# Nanobody substitutions at the surface of a bacterial FHA domain-containing protein

## Sequences and binding site

Target, a bacterial FHA domain-containing protein (possibly a single domain of it): MMDEGPLNEAQSVNAAKSSSRRIGRFVIEIMNGPEDGRIIECREFPITIGRASDNIVHLPYDHLISRHHATIEREGDSLTLTDLKSTNGTFFREHKVQGQVAIDLNKLLRVGATLLTVRLRSVKG

Starting nanobody (VHH): DVQLQESGGGLVQAGGSLRLSCAASGSISDFVKVGWWRQAPGKEREFVARIIDGIDTRLADSVKGRFTISIDSAENTLALQMNRLKPEDTAVYYCFARNQDEYWGQGTQVTVSS

The predicted pose of the binder on its target:
Amino acid sequence: MMDEGPLNEAQSVNAAKSSSRRIGRFVIEIMNGPEDGRIIECREFPITIGRASDNIVHLPYDHLISRHHATIEREGDSLTLTDLKSTNGTFFREHKVQGQVAIDLNKLLRVGATLLTVRLRSVKG
Amino acid sequence: DVQLQESGGGLVQAGGSLRLSCAASGSISDFVKVGWWRQAPGKEREFVARIIDGIDTRLADSVKGRFTISIDSAENTLALQMNRLKPEDTAVYYCFARNQDEYWGQGTQVTVSS
């Protein structure tokens, strides 16, 4: 389907946009603590965040984070941050997330004691 | 391309104050991290202070209580207020900004005499 199908929404924009429609890869950057500067490549959604090892964003050194703390999902061009009823809450730009909230790239997130951002990194050509 | 230009450096006696400013050619609020690093002669560049998303502020332990970092949105500048300066603060101070790429200013010399 991806290589052989008719043009779909992602590929049916016009031919001049096919290469420019490559979005960069989503990454999570850790912005504080012992892992400050760590980049986690996120190849699929939802991006799962927590202390347990089955999370895409695995934060085992943060003792204030829940095992399964939060997720980030994508709908089209929008990102949604969801708190999974974490013990200490999930924060977007210092506001506590009640259930879920729409978020932007390059904005401050906090889970437990860990500060994070979501950003795009250009795919190297 | 983003250009960063520092100003406000100079010679000051120990105990004195200086205020550094960094002007950006683009909107400074578009950067996830902005800050100040410094480099003394013969040493590696070291962290001084940074702001994430205009909200979370961190300073190096060596400058806590003496330095303050801030963004002036109206002037589109990043500032570093440096009080109770010590000779150990002598260095070239660099403005730093990052989004997908890292940008550095040319640096401004701060010299603190005893």
């Amino acid at each position: 389907m991806m290589d052989e199908g008719p043009l779909n929404e992602a590929q049916s924009v016009n031919a001049a946009k096919s290469s420019s429609r490559r979005i960069g890869r989503f990454v999570i950057e850790i912005m504080n603590g012992p892992e400050d500067g760590r980049i986690i490549e996120c190849r699929e959604f939802p991006i799962t965040i927590g202390r347990a090892s089955d999370n895409i964003v695995h934060l085992p050194y943060d003792h204030l984070i829940s095992r399964h703390h939060a997720t980030i999902e994508r709908e089209g061009d929008s990102l949604t941050l969801t708190d999974l009823k974490s013990t200490n809450g999930t924060f977007f730009r210092e506001h506590k997330v009640q259930g879920q909230v729409a978020i932007d790239l390059n904005k401050l997130l906090r889970v437990g004691a860990t500060l994070l951002t979501v950003r795009l990194r250009s795919v190297k050509g | 391309d983003v250009q960063l230009q520092e100003s406000g450096g100079g010679l000051v006696q120990a105990g004195g104050s200086l205020r550094l400013s960094c002007a950006a050619s683009g909107s400074i609020s578009d950067f996830v991290k902005v800050g100040w690093w410094r480099q003394a002669p013969g040493k590696e560049r070291e962290f001084v202070a940074r702001i994430i998303d205009g909200i979370d502020t961190r300073l190096a332990d060596s400058v806590k209580g003496r330095f303050t970092i801030s963004i002036d949105s109206a002037e589109n500048t990043l500032a570093l207020q440096m009080n109770r300066l010590k000779p150990e603060d002598t260095a070239v101070y660099y403005c730093f900004a990052r989004n997908q790429d890292e940008y550095w200013g040319q640096g401004t010399q701060v010299t603190v005499s005893s």

Residues are numbered sequentially along each chain, not by an antibody scheme. All structures and changes in binding were computed, and none was measured.

The site combined strand residues of the target, including Glu29, Leu115, Thr117 and Arg119, with loop residues, including Met31, Arg93, Asn106, Lys107 and Leu108. In CDR1 of the starting nanobody, Val32 rested against target Asn106 and Thr117, and Lys33 against target Met31. In CDR3, Arg98 formed a salt bridge with target Glu29 while lying near the like-charged target Arg119.

CDR2 supplied the other main contacts. Its Ile52 lay against target Met31, Ile55 against target Arg93 and Leu108, and Asp56 against target Leu115. Binder Asp53 formed salt bridges with target Arg93 and Lys107, and binder Arg58 formed one with target Asp36. Each trial was built on and compared with the working design, the best one up to that point.

## CDR2 opposite target Met31, Arg93 and Leu115

In trial 1, D56L made the modelled interaction much weaker. Binder Asp56 had rested against target Leu115, and a leucine might seem a natural partner for that nonpolar side chain. The variant could not be placed reliably on the target, however, so there were no new contacts to explain the loss.

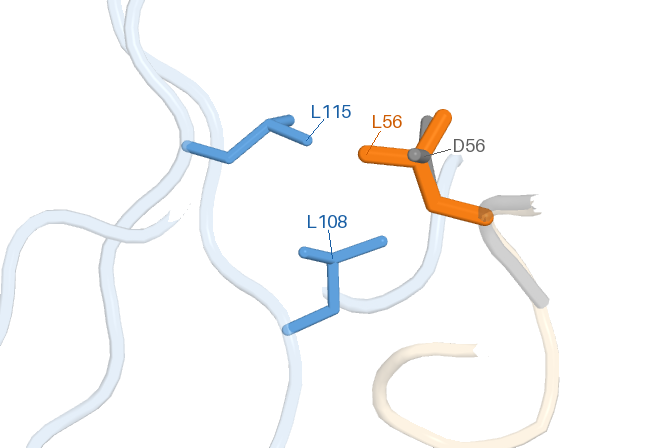
D56L overlaid on the earlier pose, with the old side chain in gray, the new one in orange, and target Leu108 and Leu115 in blue. The close-ups each come from a single predicted structure, whose polar contacts are dashed; the text follows the consensus of the predictions, so the two can differ.

Trial 2 combined I52T in CDR2 with Q100F in CDR3, and the modelled interaction weakened sharply. Binder Ile52 had lain against target Met31, while Gln100 had only grazed target Arg119, Leu120 and Ser122. No dependable pose emerged. A smaller, more polar threonine may have given up nonpolar contact, or the phenyl ring may have fitted poorly, but the two effects could not be separated.

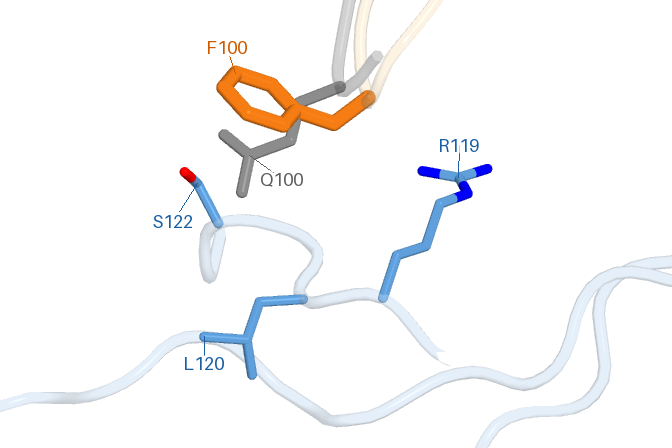
Q100F superimposed on the earlier pose beside target Arg119, Leu120 and Ser122.

With I52G alone, in trial 3, the modelled interaction was again far weaker. Glycine removed the side chain that had met target Met31, and the position of the nanobody became uncertain. Lost nonpolar packing was a plausible cause, although glycine could also have loosened the CDR2 backbone.

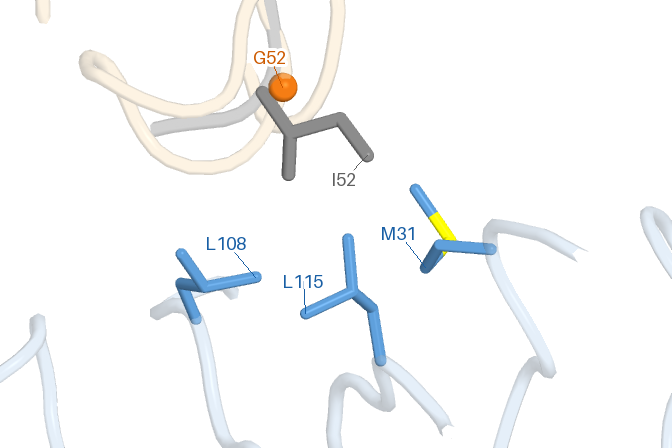
I52G laid over the earlier pose, with target Met31, Leu108 and Leu115.

Trial 4 paired I52F with D53Y and greatly weakened the modelled interaction. Two adjacent aromatic rings replaced the isoleucine that touched target Met31 and the aspartate that paired with target Arg93 and Lys107. The model found no convincing arrangement for the complex. Added bulk and lost charge were both possible causes, and this trial did not isolate either substitution.

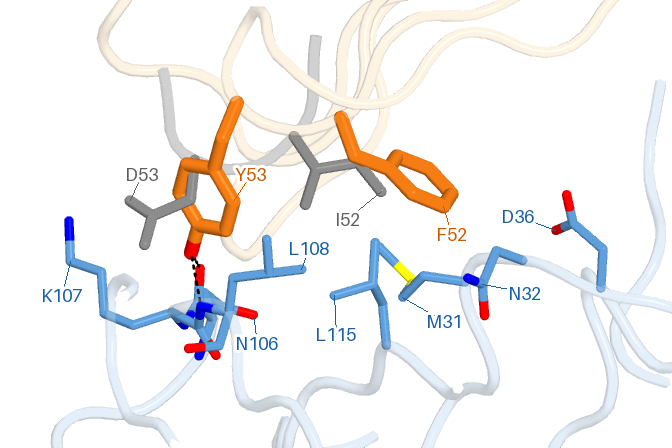
I52F and D53Y among target Met31, Asn32, Asp36, Asn106, Lys107, Leu108 and Leu115.

In trial 5, D53Y by itself left the modelled interaction much weaker. Binder Asp53 had made two salt bridges, a hydrogen bond from its backbone to target Arg93, and another to the backbone of target Leu108. Tyrosine still touched both residues and hydrogen-bonded to Arg93, but it lost the salt bridges and the bond to Leu108.

The nanobody also shifted, separating its Val32 from target Thr117 and its Ile55 from target Arg93. New links from binder Arg50 to target Asp36 and from binder Gln100 to target Asn106 did not compensate. This basic patch appeared to suit a compact, negatively charged side chain. The starting sequence remained the working design.

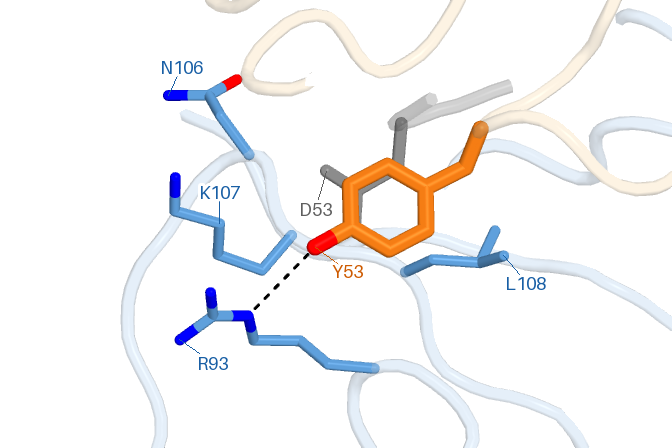
D53Y beside target Arg93, Asn106, Lys107 and Leu108.

## CDR1 and CDR2 around target Asn106 to Leu108

Trial 6 introduced V32F in CDR1, and the modelled interaction became stronger. Valine had contacted target Asn106 and Thr117. With a shift in pose, phenylalanine kept both contacts and also reached target Met31 and Lys107. The larger ring probably covered surface that valine could not span, including the nonpolar methionine side chain. V32F was carried forward.

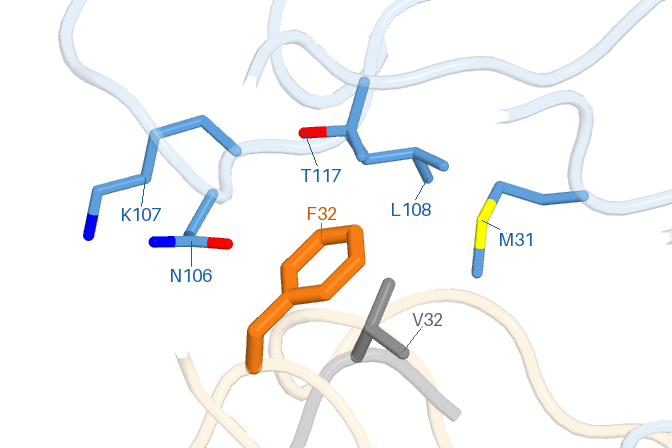
V32F with target Met31, Asn106, Lys107, Leu108 and Thr117.

In trial 7, D53G together with E102K gave a far weaker modelled interaction. In the working design, binder Asp53 still held its salt bridge to target Arg93 and its hydrogen bond to the target Leu108 backbone, whereas Glu102 in CDR3 had no consistent contact. The variant had no reliable pose. Removal of the Asp53 side chain was the likelier cause, but both substitutions made the binder more positive near a site with several basic residues, and neither was tested alone.

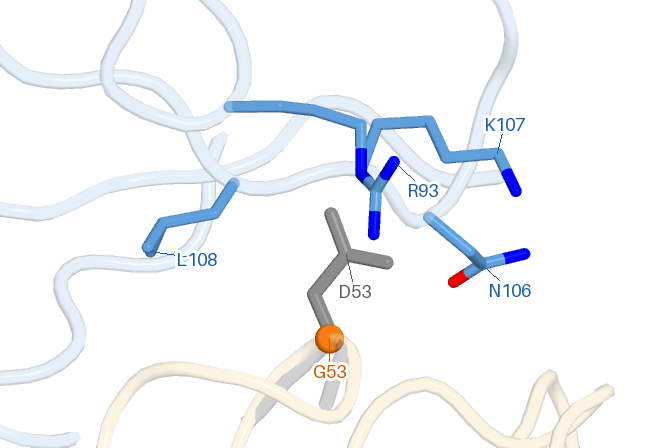
D53G placed on the earlier pose, with target Arg93, Asn106, Lys107 and Leu108.

D56M, in trial 8, weakened the modelled interaction. Methionine kept the CDR2 contact with target Leu115 and added target Leu108. As the pose moved, binder Asn99 met target Asn106 and binder Asp101 hydrogen-bonded to target Ser122 and the Lys124 backbone, while binder Gln100 lost a hydrogen bond to the target Leu120 backbone. These changes did not readily explain the result. Because both leucine and methionine fared worse, position 56 may favor a short or charged side chain despite its nonpolar neighbor.

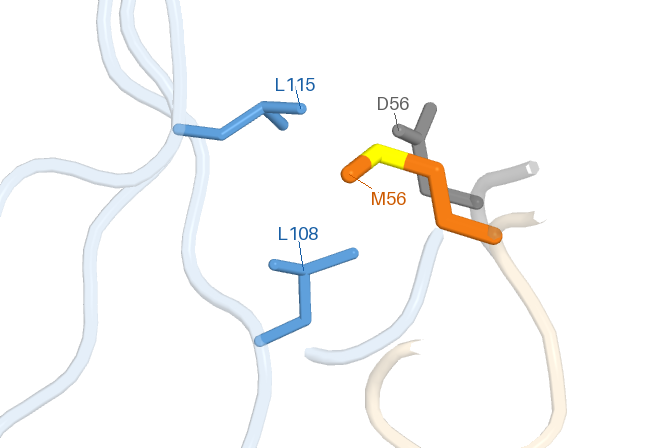
D56M next to target Leu108 and Leu115.

## CDR1 and CDR2 beside target Glu29 and Met31

Trial 9 tested K33R, and the modelled interaction got weaker. Binder Lys33 in CDR1 had by then only brushed target Met31. Arginine formed a salt bridge with target Glu29, and the pose shifted. The new charge pair brought no net benefit, perhaps because the bulky guanidinium group was costly to accommodate or competed with binder Arg98 for the same glutamate.

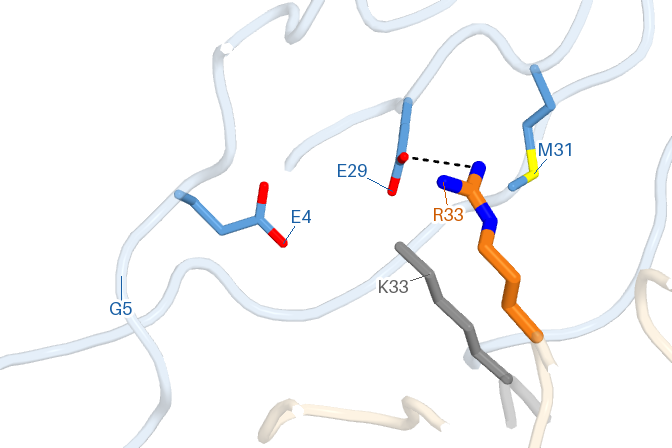
K33R with target Glu4, Gly5, Glu29 and Met31.

At the same position, K33M strengthened the modelled interaction in trial 10. Like lysine, methionine made only glancing contact with target Met31, but the pose moved and binder Arg50 gained a salt bridge to target Asp36. The direct contacts of residue 33 did not account for the gain. One reading consistent with lysine, arginine and methionine was that this position preferred an uncharged chain to a positive one. K33M joined V32F in the working design.

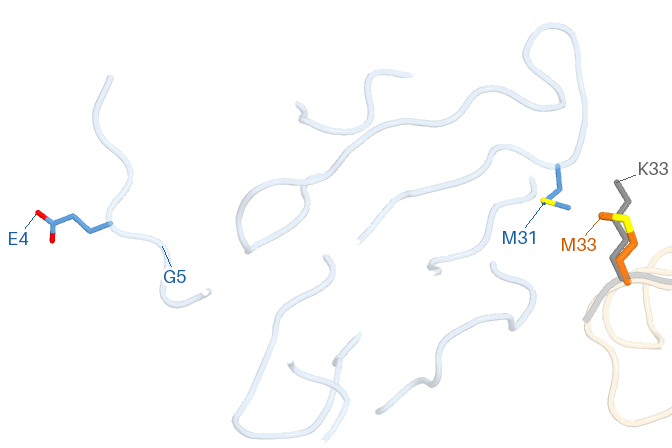
K33M with target Glu4, Gly5 and Met31.

Trial 11 combined I52L and R58A, both in CDR2, and produced a stronger modelled interaction. Leucine kept the contact with target Met31 and extended to target Leu108. Binder Arg58 had only skimmed target Met31, Asn32 and Leu115, and alanine made no persistent contact. In CDR3, Asn99 settled against target Asn106, while Gln100 touched target Ser122 and Asp101 hydrogen-bonded to it. The salt bridge from binder Arg50 to target Asp36 was lost, as was the bond from binder Gln100 to the target Leu120 backbone.

Leucine branches farther from the backbone than isoleucine and may have fitted the nonpolar patch better. Removing a long, little-used positive side chain may also have helped, so the gain could not be assigned to either substitution. Both were carried forward.

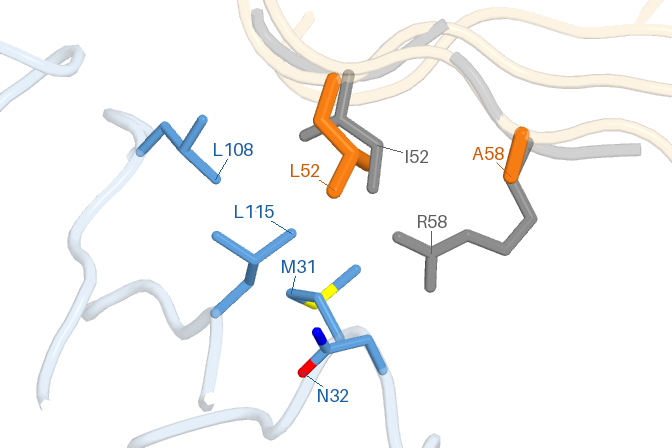
I52L and R58A opposite target Met31, Asn32, Leu108 and Leu115.

## Binder positions surrounding target Met31, Arg93 and Leu108

In trial 12, D53N made the modelled interaction weaker. Asparagine, nearly the same shape as aspartate, preserved the packing against target Arg93, Lys107 and Leu108 and both hydrogen bonds involving backbone atoms. The salt bridge to Arg93, however, became an ordinary hydrogen bond. CDR3 also lost its contacts with target Asn106 and Ser122, while regaining the bond to the target Leu120 backbone. The comparison suggested that negative charge at position 53 mattered in addition to shape.

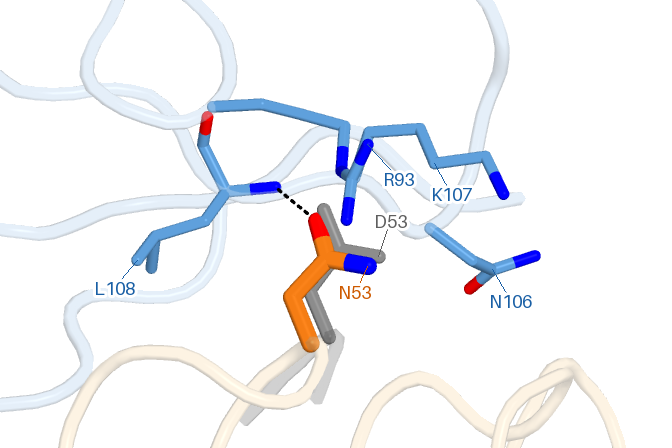
D53N beside target Arg93, Asn106, Lys107 and Leu108.

Trial 13, L52D, weakened the modelled interaction severely. Binder Leu52 had lain against target Met31 and Leu108, and no trustworthy pose was obtained with aspartate in its place. A carboxylate there would probably have had to shed water without finding a compensating partner. Together with I52G, this pointed to a need for a nonpolar side chain at position 52.

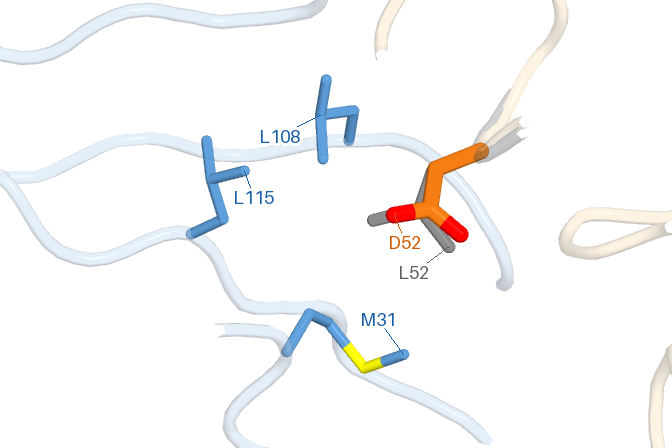
L52D overlaid on the earlier pose, with target Met31, Leu108 and Leu115.

After R50Y in trial 14, the modelled interaction was much weaker. Binder Arg50 in CDR2 had made only marginal contact with target Met31 in the working design, and the variant could not be positioned with confidence. So slight a contact did not explain so large a loss. Arginine had paired with target Asp36 in some earlier poses and may have retained a longer-range attraction, or tyrosine may have disturbed neighboring binder residues.

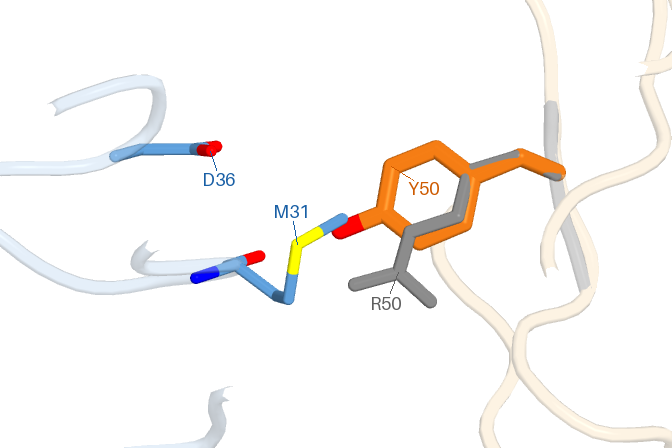
R50Y superimposed on the earlier pose near target Met31 and Asp36.

I55L, in trial 15, left the modelled interaction essentially unchanged. Both side chains lay against target Arg93 and Leu108, and leucine additionally touched target Glu94. This CDR2 position seemed to tolerate either branching pattern, with no evident benefit from the extra contact. The working design kept Ile55.

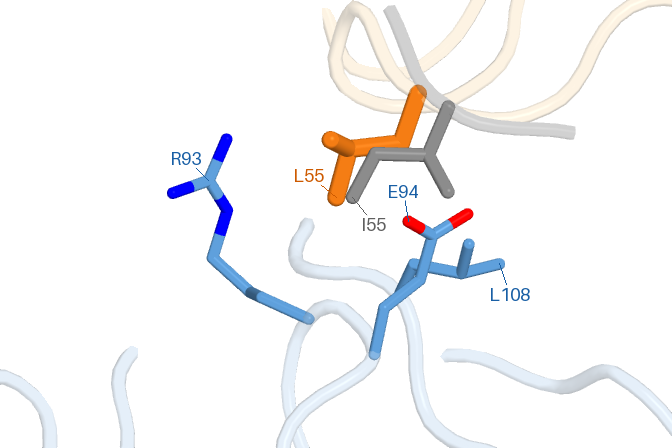
I55L with target Arg93, Glu94 and Leu108.

Trial 16 introduced F32W, and the modelled interaction weakened. Binder Phe32 had contacted target Met31, Asn106, Lys107, Leu108 and Thr117. Tryptophan kept only Asn106 of these and met target Arg119 instead. In CDR3, Asn99 lost its packing with target Asn106, and Gln100 with target Leu120 and Ser122. The indole was probably too large for the space that phenylalanine occupied, just as valine had seemed too small to fill it.

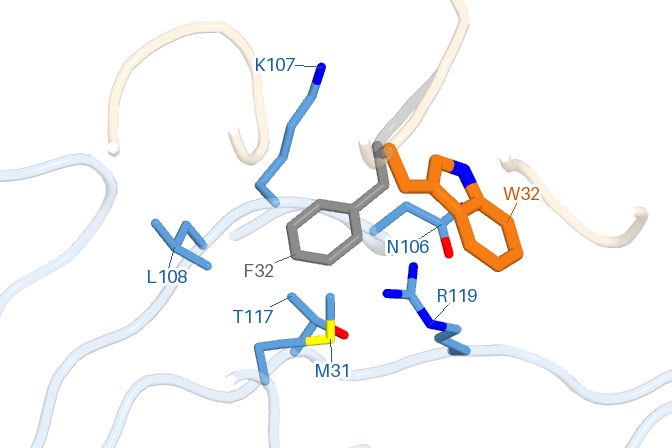
F32W among target Met31, Asn106, Lys107, Leu108, Thr117 and Arg119.

## The complete interface

The best design was the one obtained in trial 11, carrying V32F, K33M, I52L and R58A. Its modelled interaction was far stronger than that of the starting nanobody, and its interface was predicted with confidence.

Final nanobody: DVQLQESGGGLVQAGGSLRLSCAASGSISDFFMVGWWRQAPGKEREFVARILDGIDTALADSVKGRFTISIDSAENTLALQMNRLKPEDTAVYYCFARNQDEYWGQGTQVTVSS

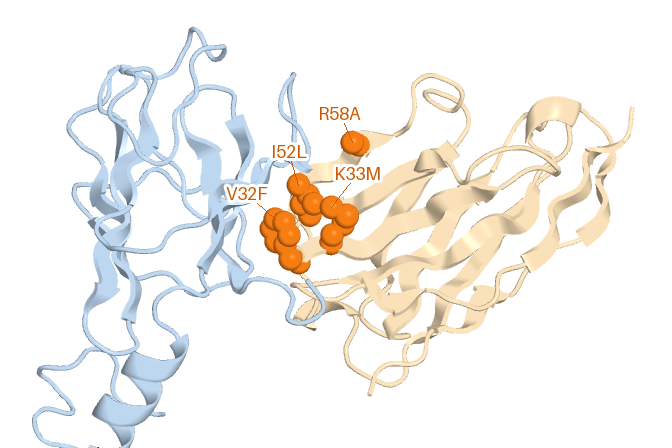
The whole final complex, with the target in pale blue, the binder in pale orange, and side chains that differ from the start as orange spheres.

The predictions favored well-fitted nonpolar side chains over target Met31 and Leu108, next to a negative charge facing target Arg93. On the binder, this meant phenylalanine at position 32, an aliphatic residue such as leucine at 52, and isoleucine or leucine at 55. Position 53 did best with aspartate, which could both pair with target Arg93 and hydrogen-bond to the target Leu108 backbone.

Around that core, the predictions favored binder Met33, Arg50 and Asp56, and accepted Ala58 alongside Leu52. CDR3 completed the interface, with Arg98 paired to target Glu29 and Asn99 to Asp101 contacting target Asn106, Leu120 and Ser122, although none of these binder positions was varied alone.

The predictions argued against stripping the side chain from binder position 52 or making it acidic, neutralizing 53, enlarging 32 to tryptophan, keeping a positive charge at 33, placing tyrosine at 50, or putting leucine or methionine at 56. An added contact or salt bridge was not in itself enough to strengthen the modelled interaction.